# Shaping a minibinder against monkeypox virus OPG091

An aspartate stands out at this site on monkeypox virus protein OPG091, offering a charged hydrogen-bond partner on a helix rich in hydrophobic side chains. Next to it lie leucine-bearing strands and loops.

Target sequence: MDPVNFIKTYAPRGSIIFINYAMSLTSHLNPSIEKHVGIYYGTLLSEHLVVESTYRKGVRIVPLDRFFEGYLSAKVYMLENIQVMKIAADMSLTLLGIPYGFGHDRMYCFKLVAECYKNAGIDTSSKRILGKDIFLSQNFTDDNRWIKIYDSNNLTFWQIDYLKG

Starting 87-residue minibinder: MIEKFTVKSFVPNLIIYSATIKNSEDFEDGDLILVLFKKDGKPVARLAPLDKDDSDDETTPIEISEEEYKSINVEEILKKFKEKLKK

Folding the sequences together gives this model.
Amino acid sequence: MDPVNFIKTYAPRGSIIFINYAMSLTSHLNPSIEKHVGIYYGTLLSEHLVVESTYRKGVRIVPLDRFFEGYLSAKVYMLENIQVMKIAADMSLTLLGIPYGFGHDRMYCFKLVAECYKNAGIDTSSKRILGKDIFLSQNFTDDNRWIKIYDSNNLTFWQIDYLKG
Amino acid sequence: MIEKFTVKSFVPNLIIYSATIKNSEDFEDGDLILVLFKKDGKPVARLAPLDKDDSDDETTPIEISEEEYKSINVEEILKKFKEKLKK
């Protein structure tokens, strides 16, 4: 099952979606991989929507299919507390339009998710890098409160869970 | 014509509208999300188009009055956003 259909069918509102996508290299043939995260808002106007922060647009809301354009791999995580997730999903909309970046009044992709969940009562650990507290993907994926429900690189993982459900 | 739908929110004082614009004299056709909330006790509106095509549309928050927040006049709020986006 591809990640878009999985999320539409099974992912609760507030699920966080980690993707990797390829970047073009101009002078070398070595591919590069960029890690990204979005928060699954749910459905509006018959569209399944994700809130994300991108370099060119800052915090925006896009259809799920658009969020996945050019992806190489995807993982989806959730919390046990569905009500916290619903609150975090709704809080993401209050951040729409904030520019991308690492400054105080800026929003990079992992900070977006951490901020939404802080507003729902979940504090995310950070790493101290060059005197700043920085959120990375492992701050979520290494936290045992976050439950992986999908992994595009492990079809046996979700096939086993799907058949058992 | 502006077709609008209220969305239930799990956050107090957060009001979410989705709106579809068709054949409007004042606005481009498309889908919009209007978010009304309070920041530091002040009503704020954010307007976000559903970004299907990497448009250059910008989202900028605006302050609104308590009356606008309570009345939820989508057309008046959209006019404020259109005026702010003029250069």

All structures and outcomes below came from computation, and none was checked at the bench. Substitutions were always in the binder, and each variant was compared with the parent sequence, meaning the best design up to that point.

## 1. Arg46→Thr

Arg46, on binder strand 4, lay against target Thr94 and Leu96 and hydrogen-bonded to their backbone. With threonine, computed binding went up, and the substitution was kept. Thr46 retained only the packing against Leu96. The hydrogen bonds were apparently dispensable, perhaps because they did not repay the cost of immobilizing and partly desolvating a long, charged side chain.

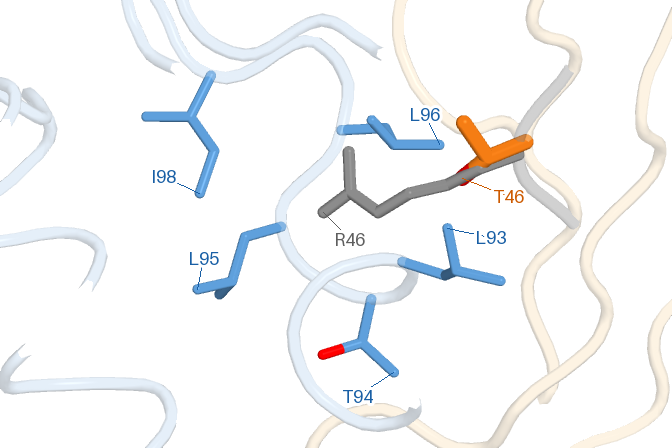
Arg46→Thr near target Leu93, Thr94 and Leu96, with the old side chain gray, the new one orange and target residues blue. The close-ups each come from a single predicted structure, whose polar contacts are dashed; some don't hold up in repeat predictions, and the text doesn't count them.

## 2. Phe10→Gln and Asp53→Lys

In the binder's loops, Phe10 rested on target Lys86 and bonded through its backbone to Asp90, while Asp53 grazed target Arg66. Predicted binding was essentially unchanged, so the parent sequence stayed. Gln10 preserved the old contacts, hydrogen-bonded to target Gln83 and reached Ile87, and the Lys53 backbone bonded to Arg66. Binder Val11 lost Ile87, possibly offsetting those gains.

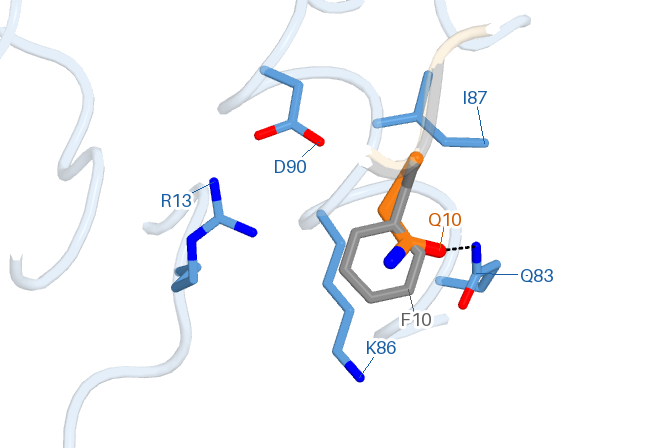
Phe10→Gln with target Gln83, Lys86, Ile87 and Asp90.

## 3. Asp51→Leu and Asp53→Trp

Both loop aspartates had only marginal contact with target Arg66. The variant ranked slightly worse and was dropped. Leu51 merely brushed target Glu47, and Trp53 found no lasting partner, although nearby binder residues gained hydrogen bonds. Trading negative charge near an arginine for largely unburied hydrophobic groups may explain the small loss.

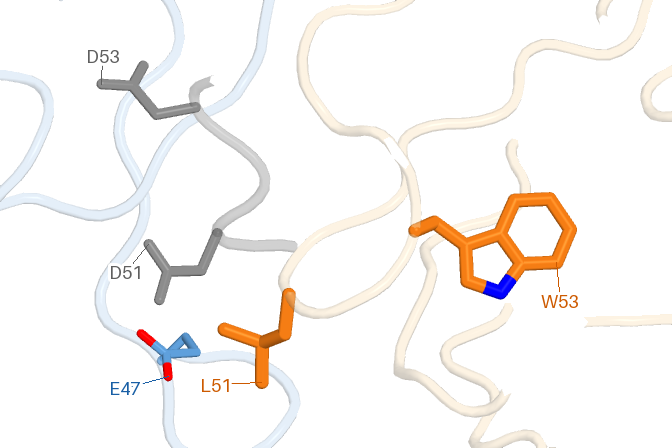
Asp51→Leu and Asp53→Trp with target Glu47, the old binder overlaid on the new pose.

## 4. Ser18→Gln

Ser18, on binder strand 2, sat against target Leu45. Glutamine ranked about the same and was not adopted. It kept that packing and added a hydrogen bond to the Leu45 backbone. Such a bond replaces one to water, so its net value may have been small.

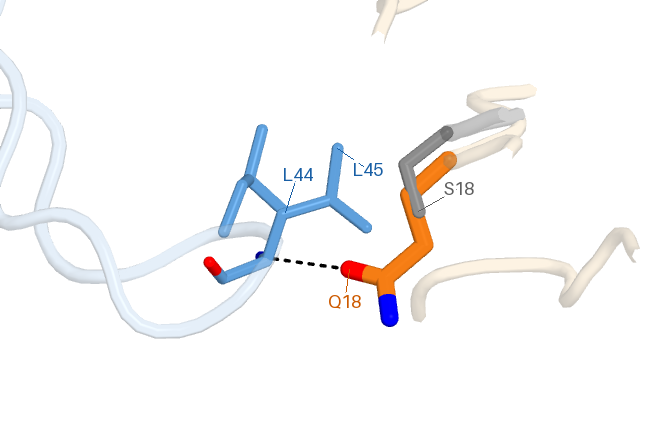
Ser18→Gln beside target Leu44 and Leu45.

## 5. Pro49→Phe

Binder Pro49, on strand 4, had no consistent contact with the target. Computed binding held level, leaving the parent sequence in place. Phe49 did not engage the target either, so its ring presumably added no buried interface.

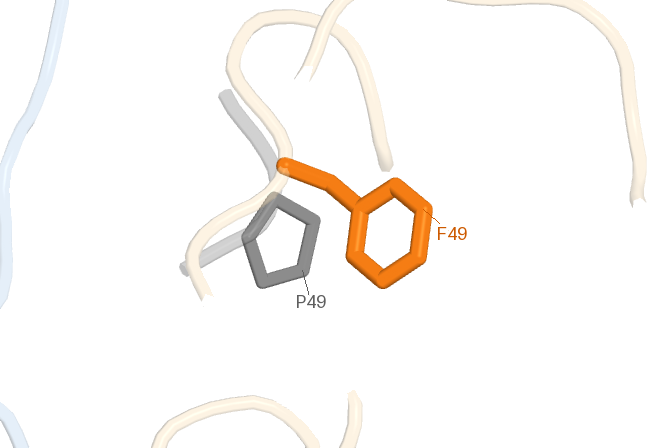
Pro49→Phe, with no target residue near enough to draw.

## 6. Leu50→Asn and Glu58→Gln

Of these binder loop residues, Leu50 packed against target Leu49, whereas Glu58 had no regular partner. Predicted binding was reduced, and the pair was discarded. Asn50 only skimmed target Leu49, Ile61 and Pro63. A polar amide probably suited this greasy patch less well, though neither substitution was tried alone.

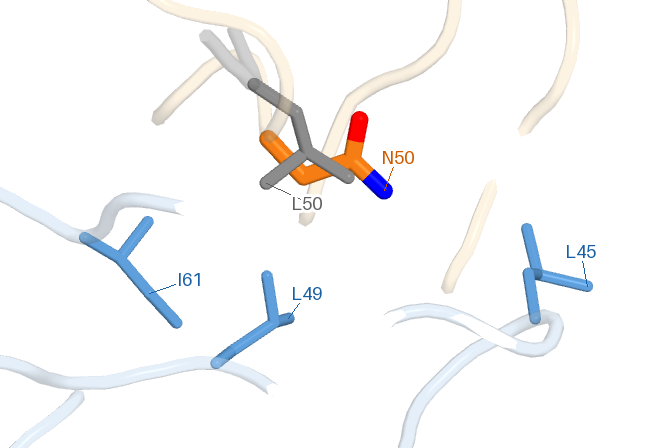
Leu50→Asn with target Leu45, Leu49 and Ile61.

## 7. Lys39→Arg and Pro61→Glu

Lys39, on binder strand 3, made no persistent target contact, and Pro61, on strand 5, lightly touched target Leu96. This variant ranked better and became the parent sequence. Arg39 just reached target Thr94, while Glu61 had no steady partner. Elsewhere, binder Ser9 bonded to target Asp90, Ser18 reached target Leu44, and Ala48 replaced Thr46 against Leu96. The benefit may therefore have been indirect, through a shift in seating.

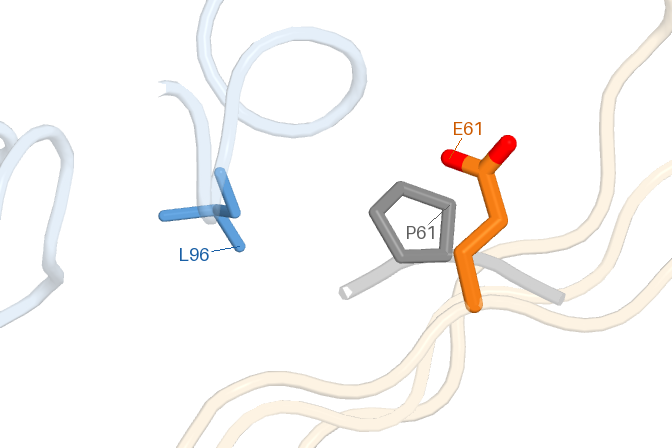
Pro61→Glu near target Leu96.

## 8. Ser18→Ala

Binder Ser18 now touched both target Leu44 and Leu45. Alanine nudged computed binding up and was carried forward. It contacted the same leucines, so shedding a hydroxyl beside nonpolar side chains was a plausible reason. Binder Arg39 also gained a bond to the target Thr94 backbone, and contact with target Arg66 passed from Asp51 to Lys52.

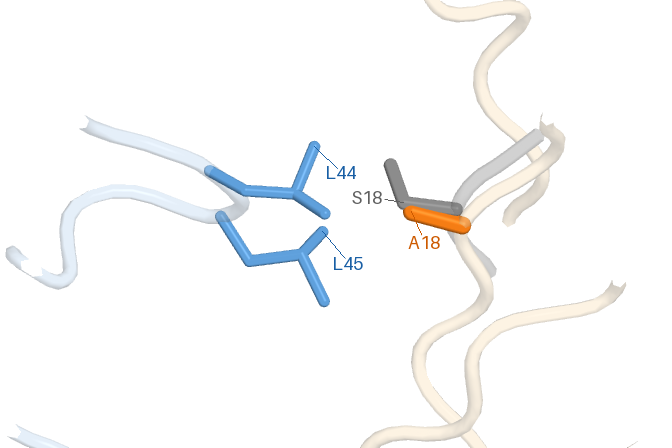
Ser18→Ala next to target Leu44 and Leu45.

## 9. Thr6→Lys and Ile33→Leu

Thr6, on binder strand 1, lacked a stable target contact, while Ile33, on strand 3, met target Leu44 and Ile61. Predicted binding was improved, and both substitutions were retained. Lys6 remained unengaged, but Leu33 exchanged Leu44 for target Leu93 while keeping Ile61. Leucine's shape may have bridged the target's strand and helix better, although a contribution from Lys6 could not be excluded.

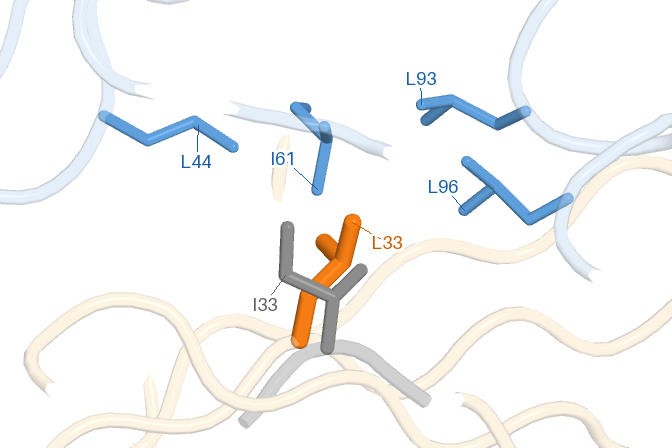
Ile33→Leu among target Leu44, Ile61, Leu93 and Leu96.

## 10. Ala18→Met and Phe37→Tyr

Binder Ala18 contacted target Leu45, and Phe37, on strand 3, leaned on target Thr94. Computed binding went down, so neither substitution survived. Met18 touched Leu44 as well as Leu45, and Tyr37 added a hydrogen bond to the Thr94 backbone. However, binder Phe5 and Asp31 lost Leu45, and binder Leu14 lost Thr94. Extra bulk at either position may have displaced those neighbors.

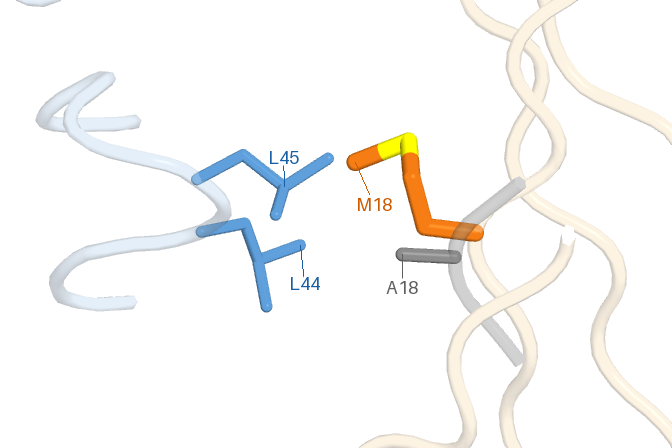
Ala18→Met alongside target Leu44 and Leu45.

## 11. Lys8→Glu and Ser55→Asp

In the binder's loops, Lys8 grazed target Asp90, and the Ser55 backbone hydrogen-bonded to target Lys57. The pair ranked slightly better and entered the parent sequence. Glu8 and Asp55 only brushed those respective partners, but binder Asp57 gained a salt bridge to target Arg66. Added negative charge near this basic patch may have helped.

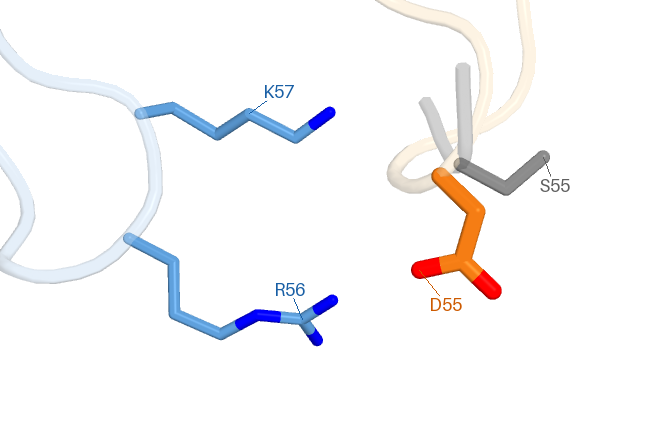
Ser55→Asp with target Arg56 and Lys57.

## 12. Glu8→His and Lys52→Ser

Binder Glu8 scarcely met target Asp90, while loop residue Lys52 bonded through its backbone to target Arg66. Predicted affinity hardly moved, and the parent sequence stood. His8 stayed peripheral, and Ser52 kept the backbone bond while adding packing on target Pro63. That gain was perhaps cancelled as binder Arg39 lost its hydrogen bond to Thr94 and Asp57 its bridge to Arg66.

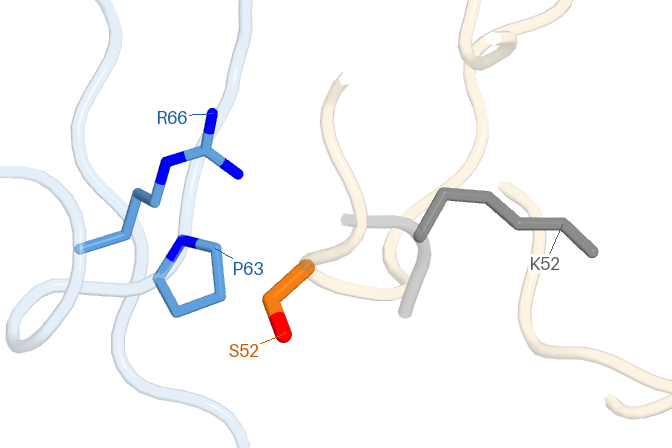
Lys52→Ser near target Pro63 and Arg66.

## 13. Asp57→Tyr

Binder loop residue Asp57 formed salt bridges with target Arg60 and Arg66. The tyrosine variant ranked worse and was set aside. Tyr57 made backbone-mediated hydrogen bonds with target Lys57 and Ile61 instead. Although binder Asp53 and Asp55 took up pairing with Arg66, they apparently could not replace a carboxylate serving both arginines.

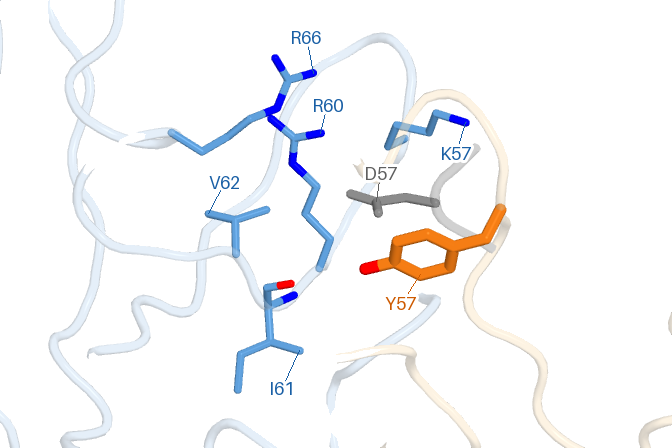
Asp57→Tyr with target Lys57, Arg60, Ile61 and Arg66.

## 14. Ala19→Ile and Thr59→Ile

Ala19, on binder strand 2, made glancing contact with target Leu45, and loop residue Thr59 lay on target Leu96 and Gly97. Together the substitutions were expected to enhance affinity slightly, and both were kept. Ile19 remained marginal, whereas Ile59 held its predecessor's contacts and extended to target Arg60. Broader nonpolar packing there may have outweighed binder Leu50 losing target Leu49, but the substitutions were not separated.

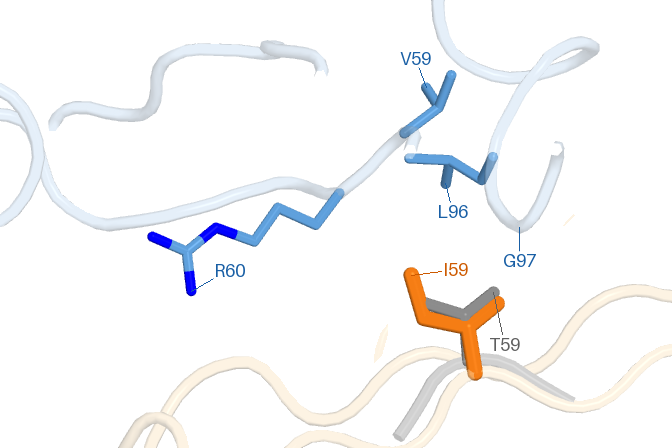
Thr59→Ile among target Val59, Arg60, Leu96 and Gly97.

## What this target wants from a binder

Variant 14 was the best overall, ranking far better than the start, with a confidently predicted interface. It carried Thr6→Lys, Lys8→Glu, Ser18→Ala, Ala19→Ile, Ile33→Leu, Lys39→Arg, Arg46→Thr, Ser55→Asp, Thr59→Ile and Pro61→Glu.

Final sequence: MIEKFKVESFVPNLIIYAITIKNSEDFEDGDLLLVLFKRDGKPVATLAPLDKDDDDDEITEIEISEEEYKSINVEEILKKFKEKLKK

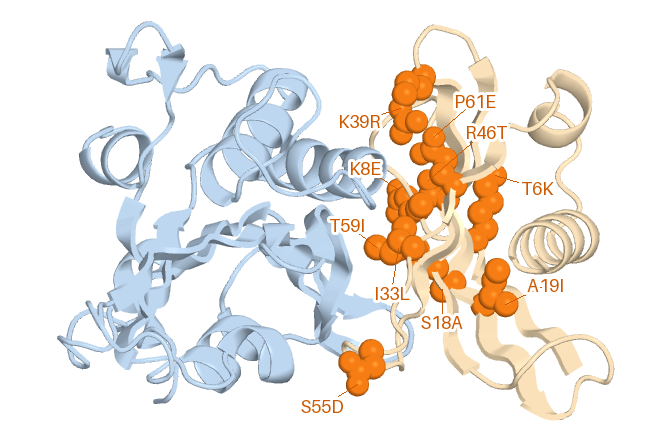
The final complex, with the target pale blue, the binder pale orange and side chains differing from the start as orange spheres.

The predictions favored a mostly hydrophobic binder face. Phe10, Val11, Leu14, Ile16, Val35 and Phe37 covered the target helix from Lys86 to Thr94, with the Phe10 backbone bonding to target Asp90. Binder Phe5, Val7, Ala18 and Asp31 covered target Leu44 and Leu45. Small, nonpolar alanine had a slight edge at position 18, and threonine outranked arginine at 46. The aliphatic Leu33 and Ile59 each belonged to a favored pair.

Opposite target Lys57, Arg60 and Arg66, the predictions favored an acidic binder loop, with Asp54 and Asp57 supplying salt bridges. They argued against exchanging that loop's aspartates for large hydrophobic or aromatic residues. On the evidence of paired substitutions, they also disfavored a polar residue at binder position 50 and enlarging 18 and 37 together. An added hydrogen bond was no guarantee of better predicted binding, especially when existing packing or charge pairing was lost.